# A nanobody against secondary thiamine-phosphate synthase

The target was a bacterial secondary thiamine-phosphate synthase enzyme.

Target sequence: MRTVIVRTQQKDQVVDITDTVEQYLSQEGPEDGLCSIFVANTTCALTTADLDPGTDLDLLDALRHMLPHLSYRHPHDPDHTPDHLLSSIIGPGLVVPYSDRQLMLGTWQSVILVELDGPRERTLHLHAF

Starting nanobody, numbered sequentially: QVQLVESGGGSVQAGGSLRLSCAASGRDISDYVMAWFRQAPGKERENVAVISRLGRRTYYAESVKGRFTISRDNAKNTVYLQMNSLKPEDTAVYYCAANEGVFGVRPTPEQFDYWGQGTQVTVSS

Predicted starting complex, target first:
């Protein structure tokens, strides 16, 4: 099990963390198995995506347009309520199968961290079993 | 602190090839996301290619995709840019850059902490 810090650099940002996870797998855990990937923060999320230059922006634009503009009831930070909601909707974690210490991803598939309230340090917990 | 020195630039006719090298010293490049940027006269510095720490993932600017290849050789502490099918539009100063943190599809110059001094590439028609 390992904790890794990802330092994001923009308010909205897509970070490809596939190499970060595979670096962990190269050093720890069984040769084949499942890798748990969890971000311990509330205004970012984990998923997979097909990425080319520009499709990261399309994803962020789509996410920002998914939620209606409402008078949110969040008592601590109503201007950031959409960031928290999007992070909950997408999810904070993935479990990805791996073999030969490499994630079993599709040809076009990347493991991504979606930053919604950057720049920030984001805490990843990685566990191969 | 990592120090970066580019080499391999020069003049070539359109359709030709060049291979740029970026030699690193002071630190192991295995700790860094590495990238090539370029700047043509009167234009902003733009990313050409980026390679992950392990070298397993790469992203390219649309204008060079299929013609340029970024690679790394950790034993030589060196990053390369193989440039094929060169066009006059590729004429620029090419810079090597290093960053400890973020790997993504749209690298910006502000994301990179360490830079070489650049090498000139000139493509004549």
């Amino acid at each position: 099990m390992r904790t890794v810090i990802v330092r994001t650099q923009q308010k909205d940002q897509v970070v490809d963390i596939t190499d970060t996870v595979e670096q962990y797998l190269s050093q720890e855990g069984p040769e084949d198995g499942l890798c748990s990937i969890f971000v311990a923060n509330t205004t970012c999320a984990l998923t997979t995506a097909d990425l080319d230059p520009g499709t990261d922006l399309d994803l962020l634009d789509a996410l920002r347009h998914m939620l209606p503009h409402l008078s949110y009831r969040h008592p601590h930070d109503p201007d950031h309520t959409p960031d928290h909601l999007l992070s909950s909707i997408i999810g904070p974690g993935l479990v990805v199968p791996y073999s030969d210490r490499q994630l079993m991803l599709g040809t076009w598939q990347s493991v991504i961290l979606v930053e919604l309230d950057g720049p920030r340090e984001r805490t990843l917990h990685l566990h191969a079993f | 602190q990592v120090q970066l020195v580019e080499s391999g630039g020069g003049s070539v006719q359109a359709g030709g090839s060049l291979r740029l090298s970026c030699a690193a010293s002071g630190r192991d490049i295995s700790d860094y996301v590495m990238a090539w940027f370029r700047q043509a006269p009167g234009k902003e510095r733009e990313n050409v290619a980026v390679i992950s720490r392990l070298g397993r993932r790469t992203y390219y600017a649309e204008s060079v995709k299929g013609r340029f290849t970024i690679s790394r050789d950790n034993a030589k502490n060196t990053v390369y840019l193989q440039m094929n099918s060169l066009k006059p539009e590729d004429t620029a100063v090419y810079y090597c850059a290093a960053n400890e943190g973020v790997f993504g599809v749209r690298p910006t110059p502000e994301q990179f902490d360490y830079w070489g001094q650049g090498t000139q590439v000139t493509v004549s028609s």

All structures and effects on binding were computed, and none was tested by experiment.

## CDR2 and CDR3 around the target's Asp16 and Asp19

With valine in place of the binder's Leu54 and glycine in place of its Phe103, predicted binding was greatly reduced. Leu54, in CDR2, had lain against target Asp19 and Glu22, hydrogen-bonding to Asp19 through its backbone. Phe103, in CDR3, had paired backbone to backbone with target Asp16. The mutant gave no reliable model of the complex, and neither edit could be blamed separately.

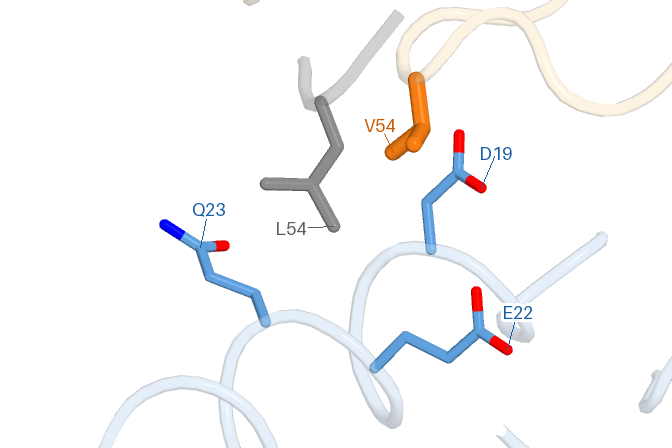
Valine in place of Leu54 near target Asp19, Glu22 and Gln23, with the old side chain gray, the new one orange and target residues blue. Only one of the repeated predictions is pictured each time, with dashes for its possible hydrogen bonds; the text counts only contacts that most of the models share.

The mutant with threonine in place of Tyr59 and serine in place of Gln111 performed far worse in prediction than the current lead, still the starting design. Tyr59 had hydrogen-bonded to target Asp16 and touched Leu51, while Gln111 had hydrogen-bonded to target Gln9. The shorter side chains may have fallen short of these partners, though no dependable pose emerged to show it.

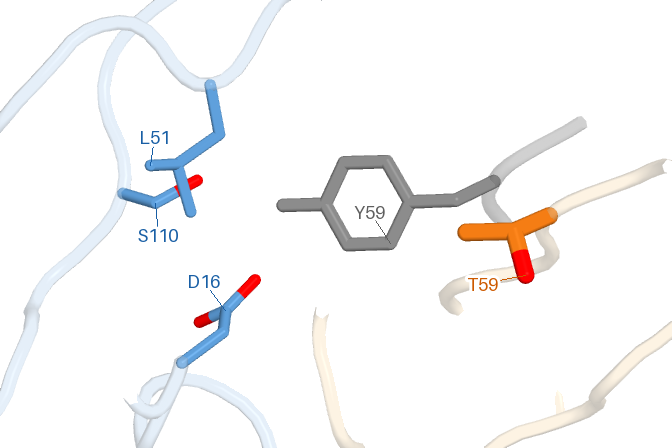
Threonine in place of Tyr59, near target Asp16, Leu51 and Ser110.

Given phenylalanine in place of Leu54, the binder was expected to engage the target far less readily. Its placement became uncertain, so contacts could not explain the loss. Extra hydrophobic bulk alone apparently did not suit the polar surface at target Asp19 and Glu22.

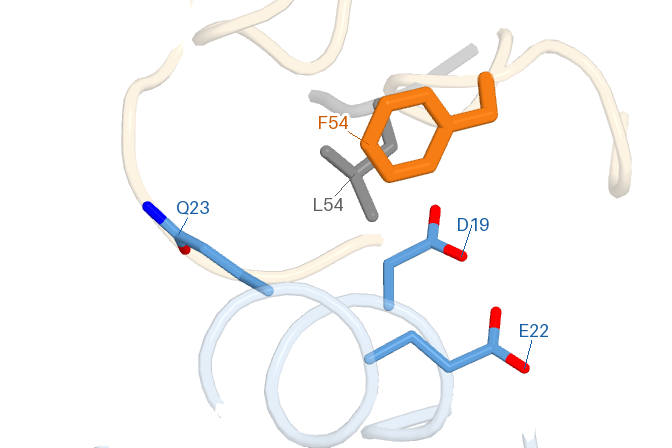
Phenylalanine in place of Leu54, near target Asp19, Glu22 and Gln23.

With leucine in place of Phe103 and serine in place of Arg106, the complex was predicted to form far more readily, and this mutant became the current lead. Leu103 preserved the backbone pairing with target Asp16. Arg106 had made a salt bridge to target Asp56, whereas serine hydrogen-bonded to it and to the backbone of target Gly54. The binder's Val105 also gained a backbone pairing with target Val14. Smaller side chains may have let CDR3 settle closer, but the credit belonged to the pair.

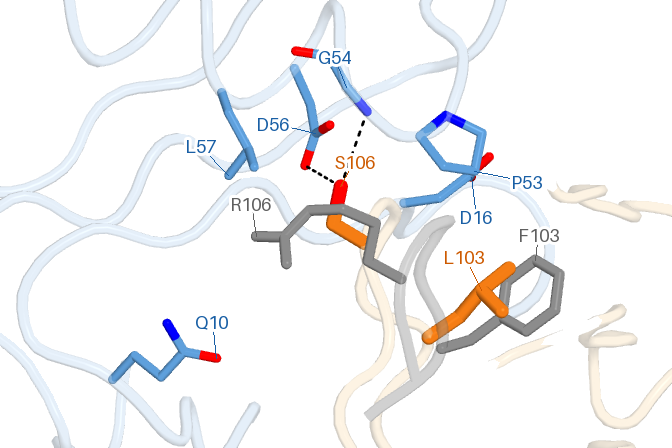
Serine in place of Arg106 and leucine in place of Phe103, with target Asp16, Pro53, Gly54 and Asp56.

With glycine in place of Ser52, histidine in place of Arg57 and alanine in place of Ser106, binding was presumably much weakened. Ser52 had hydrogen-bonded to target Asp19, and Arg57 had rested on target Thr18. Removing the serine hydroxyls plausibly cost polar contacts in both loops, but the model was too uncertain to confirm this.

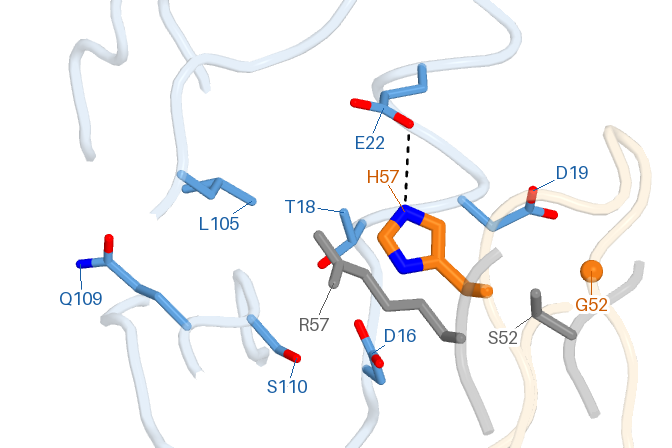
Histidine in place of Arg57 and glycine in place of Ser52, near target Asp16, Thr18 and Asp19.

The mutant with valine in place of Arg53, histidine in place of Arg57 and alanine in place of Leu103 fared far worse in prediction than the current lead. Position 53 exchanged a hydrogen bond to target Gln23 for a backbone bond to Asp19, and His57 still met target Thr18. Ala103 only grazed the target, and the backbone pairings with target Asp16 and Val14 disappeared. CDR3 may have loosened from that strand, although no edit was isolated.

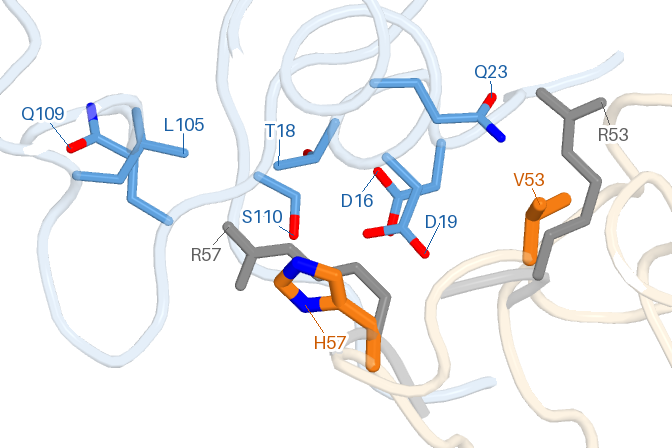
Histidine in place of Arg57 and valine in place of Arg53, near target Thr18, Asp19 and Gln23.

## The target's Asp19 helix and the neighboring strand

Given tyrosine in place of Leu54, the binder was expected to bind more readily, and the edit joined the current lead. Tyrosine kept the backbone bond to target Asp19 and the contact with Gln23, but left Glu22. The binder's Arg53 and Arg56 gained hydrogen bonds to Asp19, while Arg56 lost its salt bridge to Glu22. A ring with a polar tip may have suited this helix better than phenylalanine. However, the hydroxyl showed no bond to the target, and phenylalanine had been tried with a different CDR3.

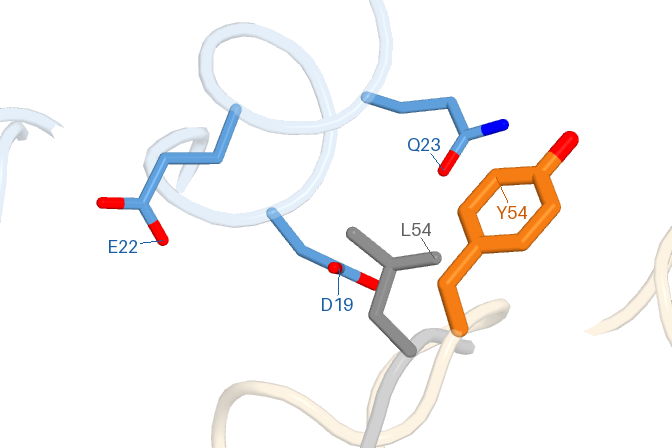
Tyrosine in place of Leu54, near target Asp19, Glu22 and Gln23.

With threonine in place of Arg57 and lysine in place of Leu103, the complex was predicted to form much less readily. In the current lead, Arg57 made a salt bridge to target Asp16 and hydrogen-bonded to target Ser110 and the Gln109 backbone. Threonine lacked that reach and charge, and lysine beside Asp16 apparently did not compensate. No trustworthy pose was obtained.

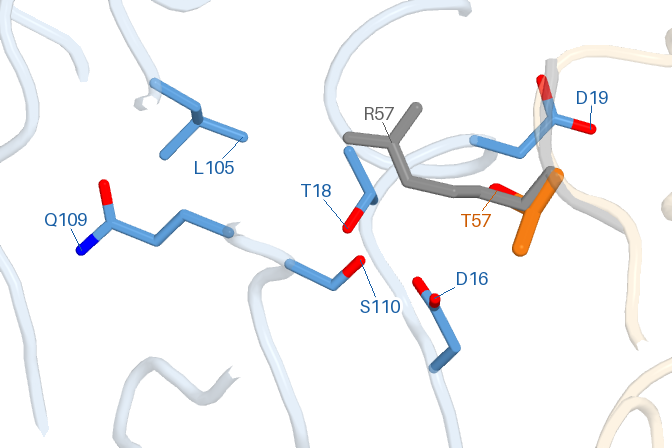
Threonine in place of Arg57, laid onto the earlier design's pose near target Asp16, Thr18, Gln109 and Ser110.

With asparagine in place of Arg53, lysine in place of Arg57 and valine in place of Gly104, predicted binding was enhanced, and all three edits entered the current lead. Asn53 retained the backbone bond to target Asp19, and the binder's Gly55 added another. Lys57 kept the salt bridge to target Asp16 and the bond to Ser110. Val104 rested against target Gln13, which glycine had hardly reached. Preserved charge and added packing could together have explained the gain, despite a lost salt bridge between framework Lys65 and target Asp52.

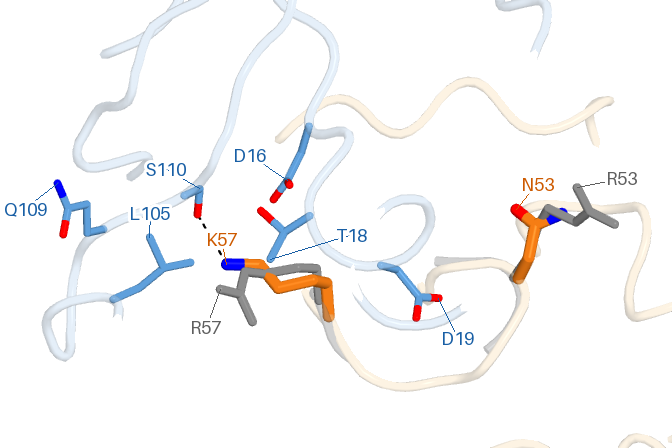
Lysine in place of Arg57 and asparagine in place of Arg53, near target Asp16, Thr18, Asp19 and Ser110.

The mutant with threonine in place of Asn99 and arginine in place of Leu103 performed far below the current lead in prediction. Thr99 gained a hydrogen bond to target Gln9, but Arg103 lost the backbone pairing with target Asp16 and scarcely touched it. A positive charge near an aspartate thus did not guarantee a salt bridge, and the lost pairing may have outweighed the new bond.

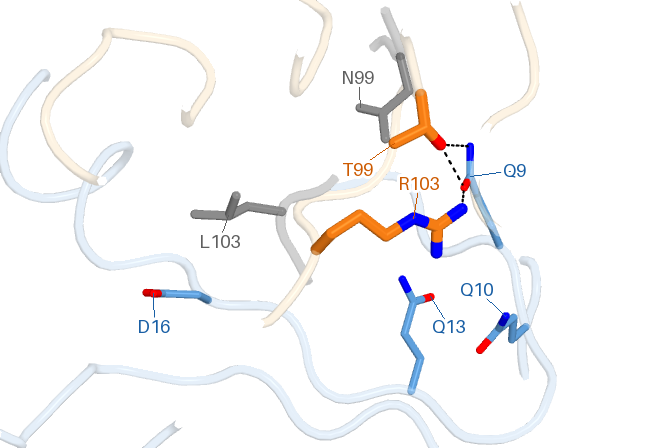
Arginine in place of Leu103 and threonine in place of Asn99, near target Gln9, Gln13 and Asp16.

## CDR2 along the target's Asp19, Glu22 and Gln23

Given asparagine in place of Arg56, the binder was expected to bind less readily. Arginine had stretched across target Asp19, Glu22 and Gln23, with a salt bridge to Asp19 and a hydrogen bond to Gln23. The short, neutral asparagine reached only Asp19, and the binder's Gly55 lost its bond there.

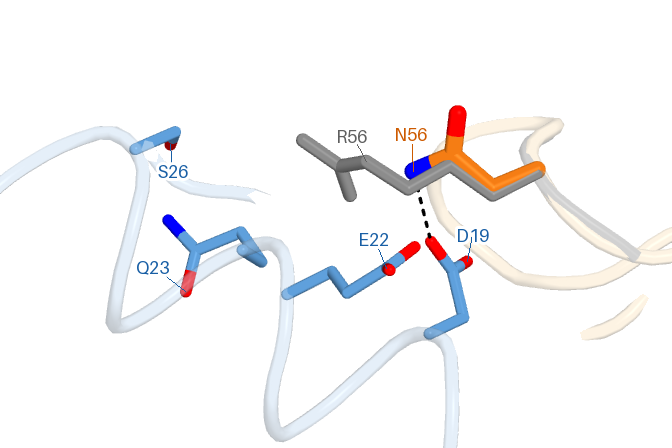
Asparagine in place of Arg56, near target Asp19, Glu22 and Gln23.

With histidine in place of Arg56, the complex was predicted to form less readily. Histidine hydrogen-bonded to target Asp19 and touched Glu22, but the salt bridge, the Gln23 contact and the bond from the binder's Gly55 were gone. Together with asparagine, this suggested that the acidic patch favored a long, positively charged side chain.

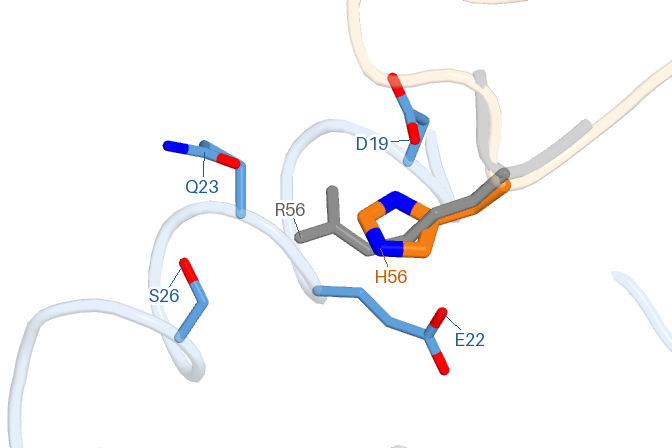
Histidine in place of Arg56, near target Asp19, Glu22 and Gln23.

With leucine back in place of Tyr54, predicted binding was sharply reduced. Leucine kept the backbone bond to target Asp19 and regained Glu22. However, the binder's Arg56 moved its salt bridge from Asp19 to Glu22, and Asn53 lost its bond to Asp19. Tyrosine therefore seemed to act through its neighbors, keeping the loop gathered around Asp19.

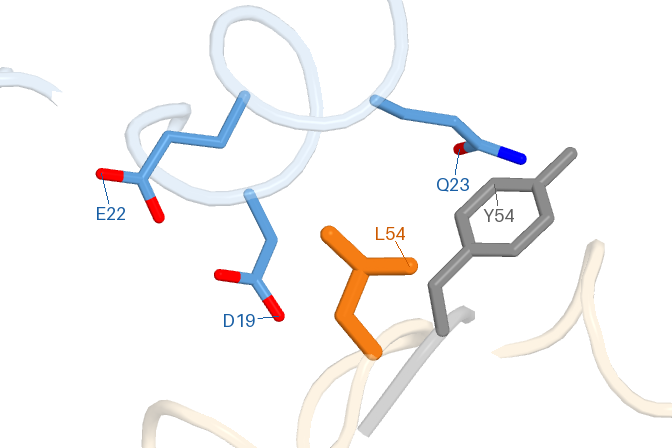
Leucine in place of Tyr54, near target Asp19, Glu22 and Gln23.

The mutant with asparagine in place of Ser52 did far worse in prediction than the current lead. Asparagine still hydrogen-bonded to target Asp19, but the binder's Tyr54 lost contact with that residue and Arg56 lost its salt bridge. The larger side chain probably crowded the loop, keeping its own bond at its neighbors' expense.

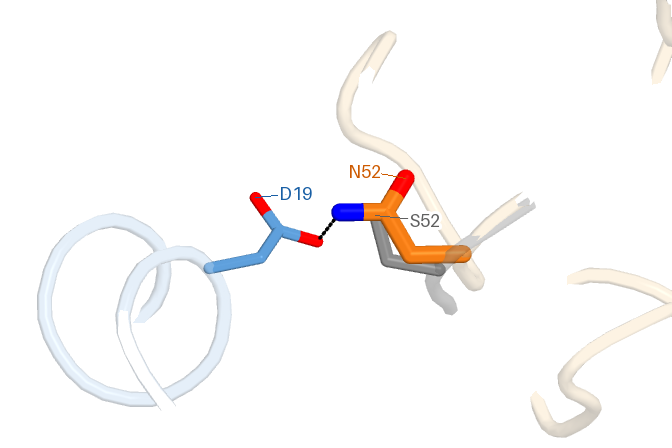
Asparagine in place of Ser52, beside target Asp19.

## Where both loops met the target

Given asparagine in place of Leu103, the binder was expected to engage the target less readily. Asparagine kept the backbone pairing with target Asp16 and added a hydrogen bond to that backbone. Yet the binder's Lys57 lost packing against Asp16 and Thr18, and Asn53 lost its bond to target Asp19. Leucine may have supported the neighboring CDR2 better than a polar side chain could.

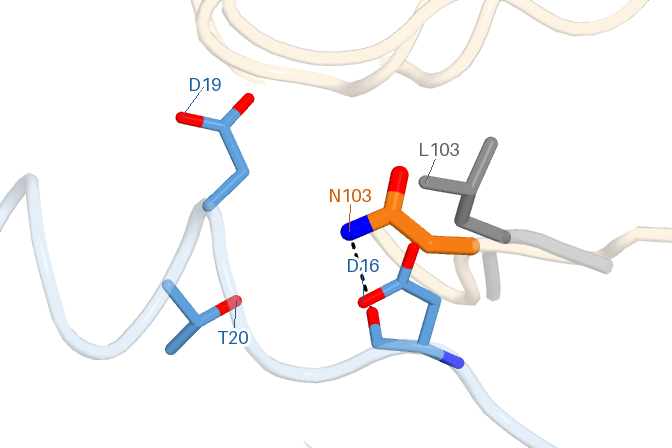
Asparagine in place of Leu103, near target Asp16, Asp19 and Thr20.

With serine in place of Arg56 and aspartate in place of Gln111, the complex was predicted to form far less readily. Ser56 retained only a hydrogen bond to target Asp19. Asp111 kept a backbone bond to target Gln9 but traded Gln10 for Gln13, and the binder's Lys57 lost its salt bridge to target Asp16. The result fitted the other replacements of Arg56, although the aspartate may have contributed.

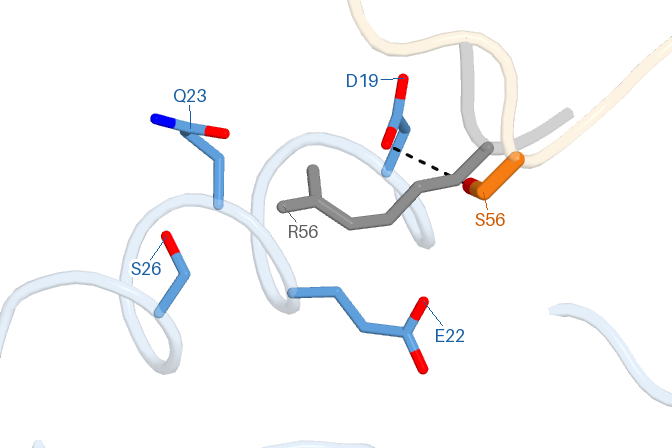
Serine in place of Arg56, near target Asp19, Glu22 and Gln23.

## The whole interface

The best design carried Asn53, Tyr54, Lys57, Leu103, Val104 and Ser106. It was predicted to bind far better than the starting nanobody, with a confidently modeled interface.

Final sequence: QVQLVESGGGSVQAGGSLRLSCAASGRDISDYVMAWFRQAPGKERENVAVISNYGRKTYYAESVKGRFTISRDNAKNTVYLQMNSLKPEDTAVYYCAANEGVLVVSPTPEQFDYWGQGTQVTVSS

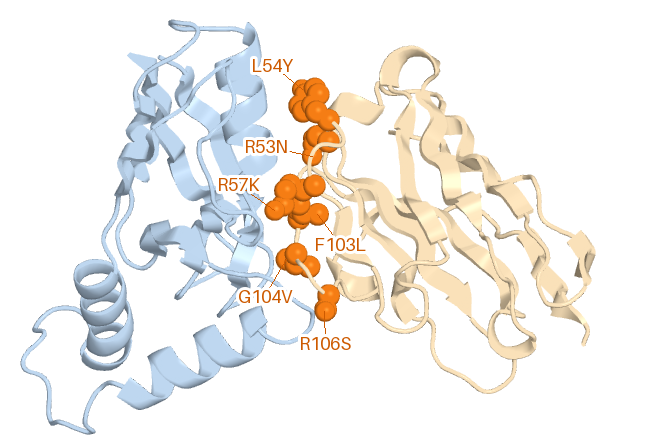
The final complex, with the target pale blue, the binder pale orange and side chains that differ from the start as orange spheres.

The predictions favored a CDR2 wrapped around target Asp19, with a small serine at 52, backbone hydrogen bonds from 53 to 55, tyrosine at 54 and a long, positive arginine at 56. At target Asp16, they favored a positive side chain at binder position 57, a hydrogen bond from Tyr59 and backbone pairing from a medium-sized, hydrophobic Leu103.

The binder's Val102, Val104 and Val105 supplied further packing, and Gln111 reached target Gln9 and Gln10. Ser106 showed no contact in the final model, and like Asn53, Lys57 and Val104 it had arrived with other edits, so its individual value remained uncertain.

The predictions argued against enlarging binder position 52, using a purely hydrophobic residue at 54, shortening or neutralizing 56, and placing a tiny, polar or charged side chain at 103. They also disfavored gaining a local hydrogen bond while disturbing the contacts around the target's Asp16 and Asp19.